Nanobody variants against the mRNA interferase HigB

An arginine stands out from a strand of HigB, an mRNA interferase from Cytophagales, and meets an acidic loop of the starting nanobody. The rest of the site includes a tyrosine, a hydrophobic patch and a loop bearing adjacent asparagines. All structures and binding effects described here are computed, and none has been tested by experiment.

Target sequence: MPKHLVTQNVTKCLLIRYILCNFIAYCISMRIISTSRIIEFYTKHANSKTGLQLFISRIKALKITNLNELRNVANSVDVIGNNRVIFNIQGNNYRLIAVVLVANQTVYIRWIGTHAEYDKINANTI

Starting nanobody: QVQLVESGGGMVQPGGSLRLSCAASGFTFSDAYMSWVRRAPGKGPEWVSVILSDDGETSYADSVEGRFTISRDNAKNTLYLQMNSLKPEDTALYYCARIDDGEYSNSYAYWGQGTQVTVSS

Structure prediction before any mutation:
């Protein structure tokens, strides 16, 4: 391929990636899909309510441009690959698994449970 | 080498439908989170839809929810966007994109050349 065509394609890719990430991070807050799963859980597990309400507030206020920055603004998180993140809720009593996409500033709730229940699931695929 | 090739664009009347396709190669398609992104004339890029690799969970921008459907065929390494009830505001260059799986990366690692959708009388 001509060097000019290759350079244009790389520049286009980097520009879109840069604009989308930076624009979204500065202009819109993270959204959660779905908060109803969180509410359903703490309705059944009352002592998780305060921790999960704090989680919702913290996620909606989150300003990150990449996933590694999440470690700097949240305590007790594990980033485990493929955009998956494990949050400790109410100390180590509960865990929440989410897919966190900076690309569209969205957190997809995949699973919530007790620490004991976590040992029985595959966090990489749930 | 990652390649994403969009097709299926064209001219259509308001209220019409189009189905976009994206042929993917150079990576394990079934493991990837995929997205459609569009750029309208004079505007910055806008994400349109996302589909996860796991159970195929989807999400849509508010402007297209209820009208557009993202889907994937992992056996054919192909991503789709069914666009119904098209409006002139949907006129844009539509890109297929693979979402970055790195912790230090910023959002989209790879995208194609785009396919033009024009909605006008």
């Amino acid at each position: 391929m001509p060097k000019h065509l290759v350079t244009q394609n790389v520049t286009k890719c980097l520009l879109i990636r840069y604009i989308l990430c930076n624009f979204i991070a500065y202009c819109i807050s993270m959204r959660i899909i779905s908060t109803s799963r969180i509410i359903e859980f703490y309705t059944k597990h009352a002592n998780s309510k305060t921790g999960l309400q704090l989680f919702i507030s913290r996620i909606k206020a989150l300003k990150i441009t990449n996933l590694n920055e999440l470690r700097n603004v949240a305590n007790s998180v594990d980033v485990i690959g493929n955009n998956r993140v494990i949050f400790n809720i109410q100390g180590n009593n509960y865990r929440l698994i989410a897919v966190v996409l900076v690309a569209n500033q969205t957190v997809y709730i995949r699973w919530i449970g007790t620490h004991a229940e976590y040992d029985k699931i595959n966090a990489n695929t749930i | 080498q990652v390649q994403l090739v969009e097709s299926g664009g064209g001219m259509v009347q308001p209220g019409g439908s189009l189905r976009l396709s994206c042929a993917a190669s150079g990576f394990t398609f079934s493991d990837a989170y995929m997205s459609w992104v569009r750029r309208a004339p004079g505007k910055g890029p806008e994400w349109v839809s996302v589909i996860l690799s796991d159970d195929g969970e989807t999400s849509y921008a508010d402007s297209v929810e209820g009208r557009f459907t993202i889907s994937r065929d992992n056996a054919k390494n192909t991503l789709y966007l069914q666009m119904n009830s098209l409006k002139p505001e949907d006129t844009a260059l539509y890109y297929c994109a693979r979402i970055d799986d790195g912790e230090y990366s910023n959002s989209y690692a790879y995208w194609g050349q785009g396919t033009q959708v024009t909605v006008s009388s």

Numbering runs sequentially along each chain, without an antibody scheme. Each variant is built on and compared with the baseline, the best design so far. Substitutions are always in the binder.

E103Y changes a CDR3 glutamate that forms a salt bridge with target R71, rests against V79 and pairs its backbone with L67 and N68. Predicted affinity hardly moves, so glutamate stays. The tyrosine hydrogen-bonds to N68 and R71 while binder G102 takes over the backbone bond to L67, which may amount to an even trade.

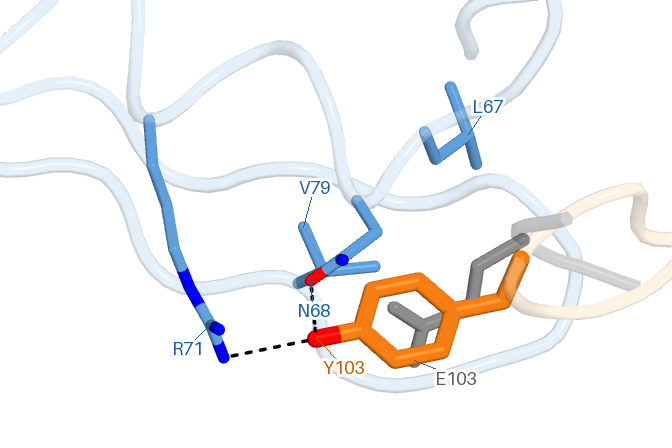
E103Y is shown with the old side chain in gray, the new one in orange, and target L67, N68, R71 and V79 in blue. These views use one predicted model apiece and draw its polar contacts as dashes; only those that persist from model to model count as bonds in the text.

E103R reverses the charge of that same partner of target R71. The variant ranks better and becomes the baseline. The salt bridge disappears, but in a shifted pose the arginine keeps target N68 and V79, and binder G102 bonds with the L67 backbone. The benefit may come from how the loop settles.

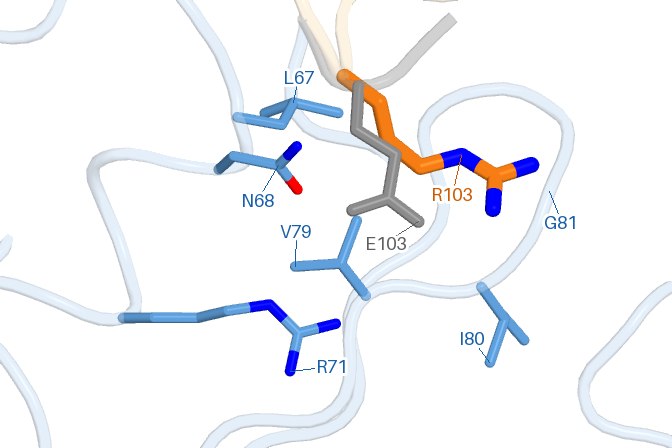
E103R is shown with target L67, N68, R71 and V79.

L52F and G102T alter a CDR2 leucine lying against target Y108 and a CDR3 glycine whose backbone bonds to target L67 and N83. The pair is predicted to weaken binding greatly and is dropped. No reliable complex emerges. Either larger side chain could crowd the interface, but their effects cannot be separated.

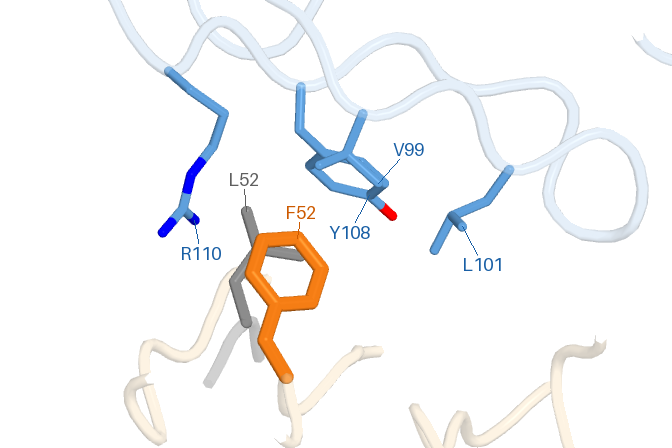
L52F is shown with target V99, L101, Y108 and R110.

In CDR1, D31T replaces an aspartate that only grazes target N82. The ranking is about the same, and the baseline stands. Threonine is equally peripheral, which probably explains the indifference.

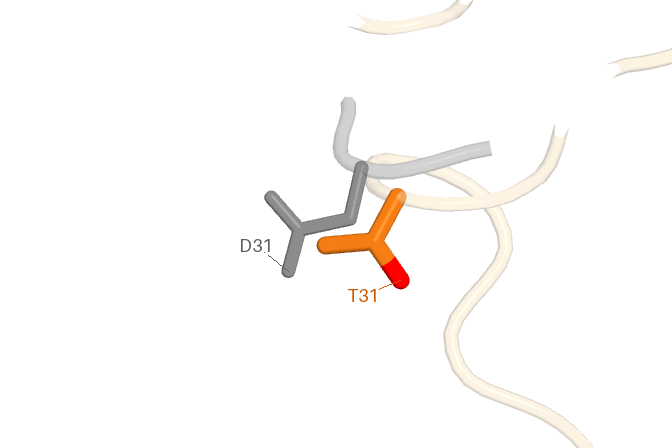
D31T has no target residue near enough to be drawn.

L52G removes the side chain that meets target Y108, while D101Y enlarges a CDR3 aspartate that brushes target G81, N82 and N83. Predicted affinity decreases sharply, and neither is kept. The binder's placement becomes uncertain; a cavity at 52 or crowding at 101 could be responsible.

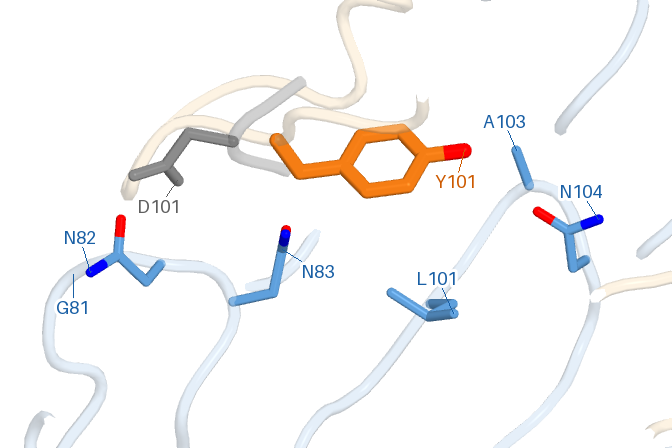
D101Y is shown with target G81, N82, N83 and L101.

D55W and N106F put aromatic rings in place of a CDR2 aspartate paired with target R110 and a CDR3 asparagine contacting target T65 and V102. This variant ranks far worse and is set aside. The binder shifts, leaving tryptophan scarcely reaching R110 and phenylalanine against target I16. Losing the salt bridge or the backbone bond to T65 may contribute, as may the added bulk.

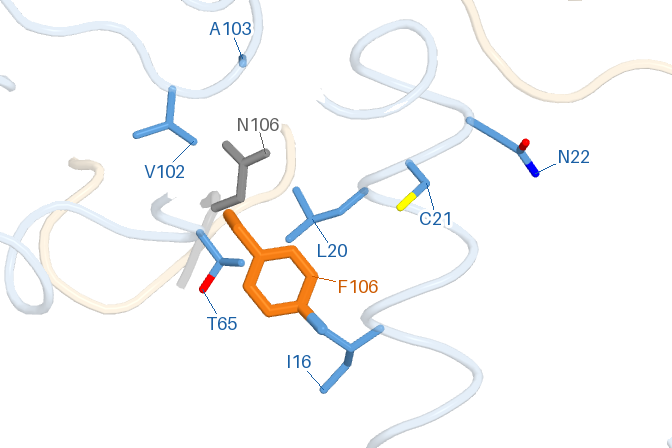
N106F is shown with target I16, T65, V102 and A103.

Y33H shrinks a CDR1 tyrosine that hydrogen-bonds to target N82 and touches V99 and L101, while S53Q lengthens a CDR2 serine with no consistent partner. Together they are expected to enhance affinity, and both carry forward. Histidine keeps the bond to the N82 backbone, glutamine bonds to target R84, and the backbone of binder D31 reaches N82. Binder D54 and D55 lose their salt bridges to R84 and R110, respectively, suggesting that the new pose and its neutral hydrogen bonds more than compensate.

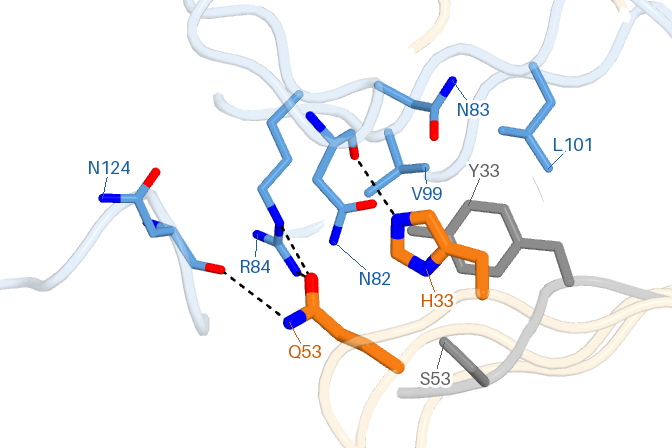
Y33H and S53Q are shown with target N82, N83, R84 and V99.

E57W replaces the CDR2 glutamate that still pairs with target R110. It is expected to reduce affinity substantially, so glutamate remains. Tryptophan lies against target Y108 and R110, but binder D31 and H33 lose their bonds to N82. The large ring seems to gain local packing by displacing CDR1.

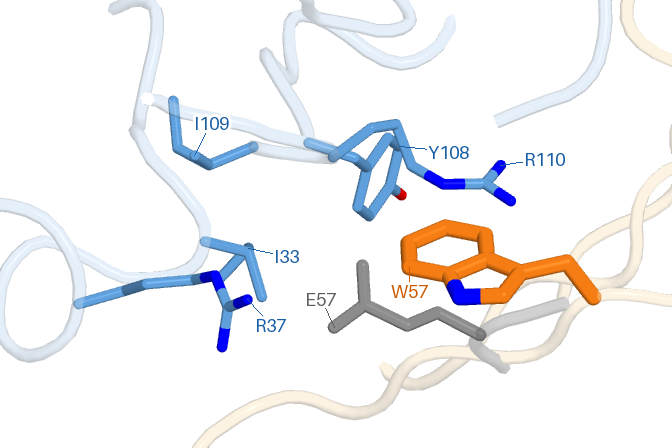
E57W is shown with target I33, Y108 and R110.

D100L changes a CDR3 aspartate that bonds to target N83 through its backbone. Predicted affinity increases, and leucine joins the baseline. That bond survives as the pose adjusts, and binder framework residue W47 gains packing and a hydrogen bond with target A103. Leucine adds no contact of its own, so its effect is probably indirect, perhaps through loop shape or the removal of a charge.

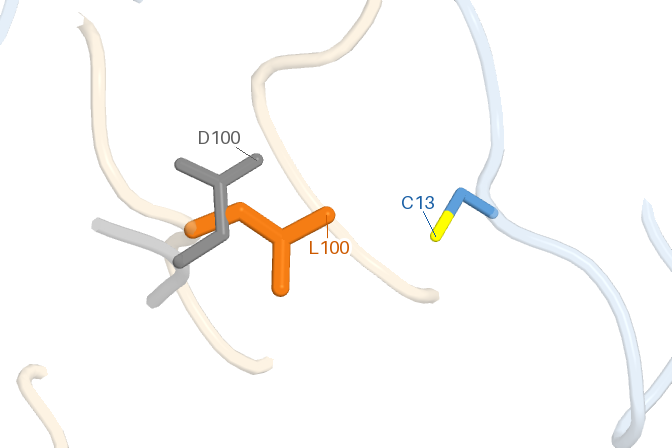
D100L is shown with target C13.

E57Y replaces the glutamate paired with target R110, and I99L reshapes a CDR3 side chain resting on target L101. The combination ranks much worse and is discarded. Leucine still meets L101, and tyrosine touches target I33 and Y108, but binder S59 and Y60 lose their hydrogen bonds to target Y108 and R31. A ring at 57 may again disturb the pose, although I99L could share the blame.

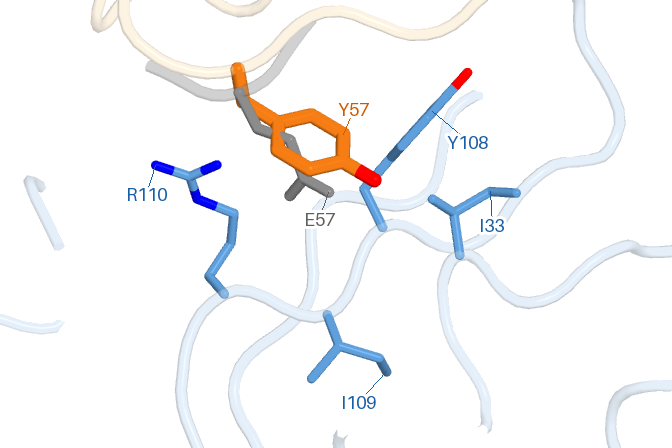
E57Y is shown with target I33, Y108 and R110.

H33S and Q53L alter the histidine touching target N82 and V99 and the glutamine now bonded to N82 and R84. They are expected to hurt considerably, and the baseline holds. Serine makes no lasting contact, and leucine touches N82 with a side chain that cannot hydrogen-bond. Binder D55 regains its salt bridge to R110, apparently too little to offset these losses.

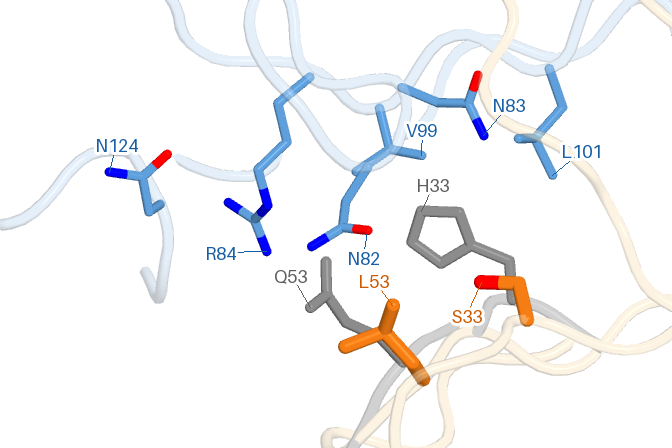
H33S and Q53L are shown with target N82, N83, R84 and V99.

R103E restores glutamate where arginine contacts target N68 and V79. Predicted affinity is essentially unchanged, and arginine is retained. The salt bridge to target R71 returns, while binder S105 leaves target N66. The contacts do not explain why arginine's earlier advantage fades, though it may depend on the surrounding sequence.

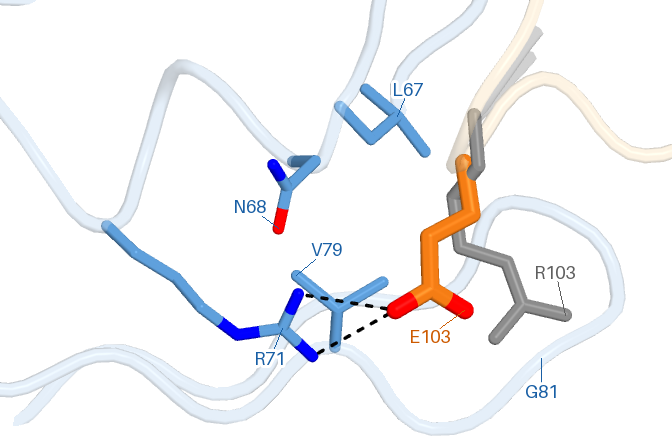
R103E is shown with target L67, N68, R71 and V79.

E57M exchanges the charged partner of target R110 for a flexible, nonpolar side chain. It ranks about level with the baseline and is not adopted. Methionine lies along target I33, Y108 and R110 without moving the binder. Packing can apparently stand in for this salt bridge, which points to bulk and rigidity as the trouble with the aromatic rings.

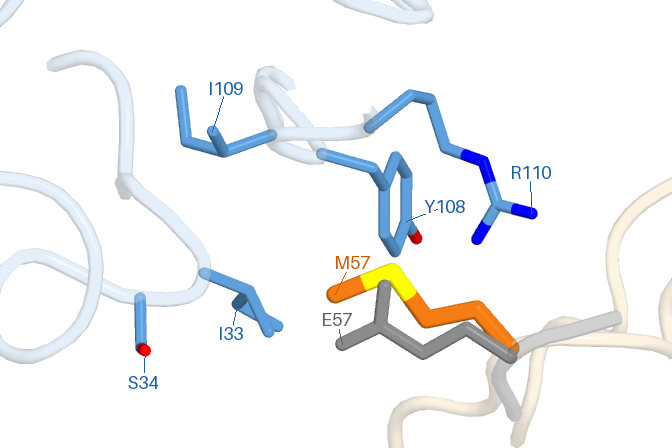
E57M is shown with target I33, Y108 and R110.

D101H and N106Y change the aspartate skirting target G81 to N83 and an asparagine that now lacks a regular partner. They are predicted to weaken binding severely and are left behind. With no dependable model of the complex, the cause remains open.

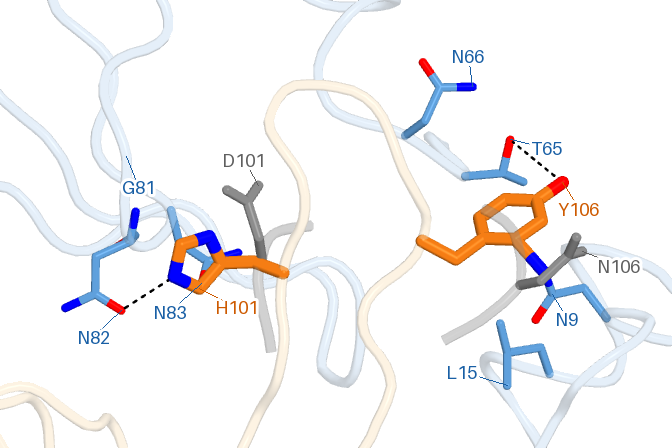
D101H and N106Y are shown with target T65, N66, G81, N82 and N83.

D101I changes that lightly touching aspartate alone. Predicted affinity decreases steeply, so aspartate stays. Isoleucine also makes little contact, but neighboring binder residues L100 and G102 lose their backbone bonds to target N83, and G102 lets go of L67. The aspartate may support the loop shape that presents these backbone groups.

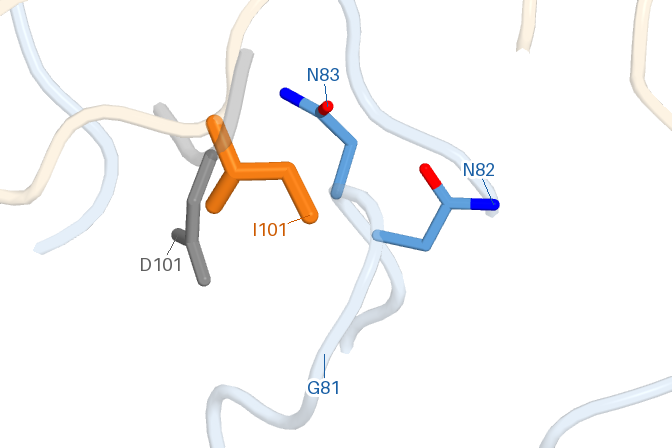
D101I is shown with target G81, N82 and N83.

E57R reverses the charge paired with target R110, and I99V trims the side chain against target L101. The variant ranks far worse and is rejected. It yields no trustworthy pose. Repulsion between the arginines is plausible, though reduced packing at 99 may also matter.

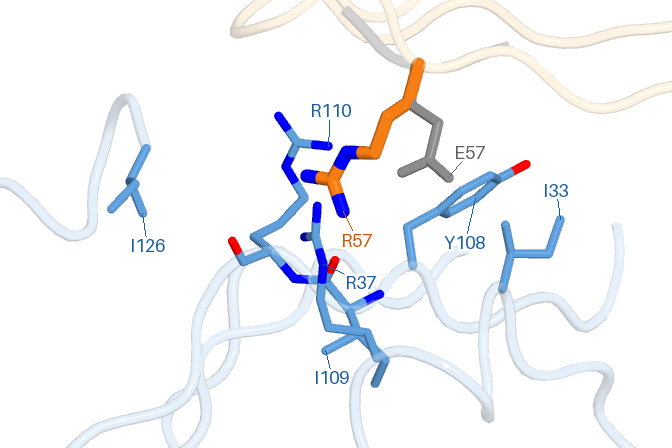
E57R is overlaid on the earlier design's pose, with target I33, R37, Y108 and R110.

S59M replaces a CDR2 serine that sits against target Y108 and hydrogen-bonds to it. This is expected to reduce affinity markedly, and serine is kept. Methionine touches target R31 and Y108, but the serine's bond is gone, as is the backbone bond from binder Y60 to R31. A small hydroxyl probably suits this spot by bonding without pushing its neighbor away.

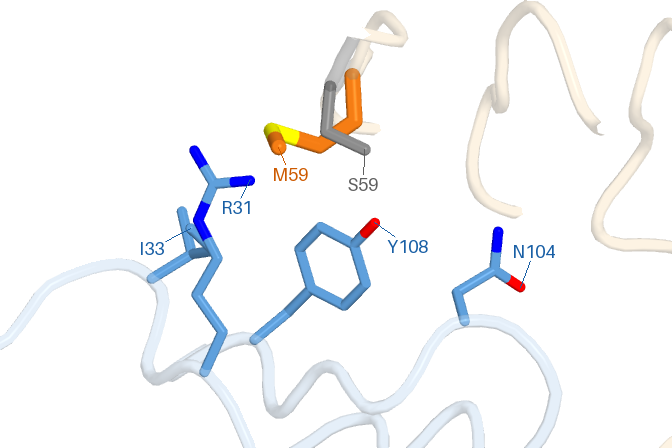
S59M is shown with target R31, I33, N104 and Y108.

The best design carries Y33H, S53Q, D100L and E103R, and it ranks far better than the start, with a confidently predicted interface.

Final sequence: QVQLVESGGGMVQPGGSLRLSCAASGFTFSDAHMSWVRRAPGKGPEWVSVILQDDGETSYADSVEGRFTISRDNAKNTLYLQMNSLKPEDTALYYCARILDGRYSNSYAYWGQGTQVTVSS

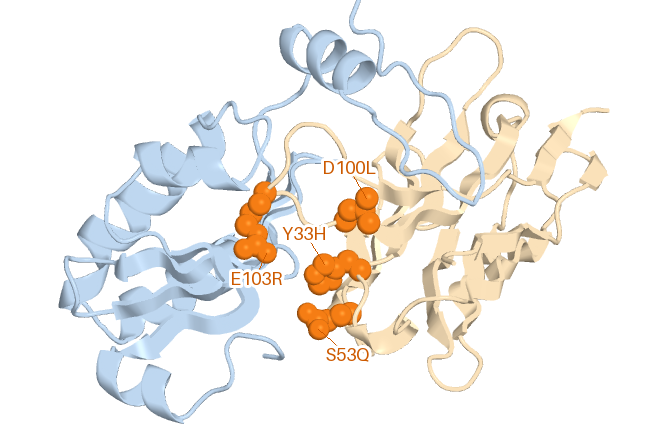
The final complex has the target in pale blue, the binder in pale orange and the substituted side chains as orange spheres.

The predictions favor a binder that hydrogen-bonds closely to target N82, N83 and R84. Binder H33 and Q53, tested only as a pair, supply polar side chains, while D31, L100 and G102 contribute their backbones. In CDR3, leucine is preferred to aspartate at 100, aspartate is worth keeping at 101 despite its faint contact, and position 103 accepts either charge.

Across the target's strands, the favored design places aliphatic binder residues L52 and I99 against target V99, L101 and Y108, although neither is varied alone. Binder position 59 favors a small hydrogen-bonding side chain, and 57 takes glutamate or flexible methionine beside target R110. The models argue against aromatic bulk at 57, and probably positive charge there, and against gaining local packing at the expense of the surrounding hydrogen bonds.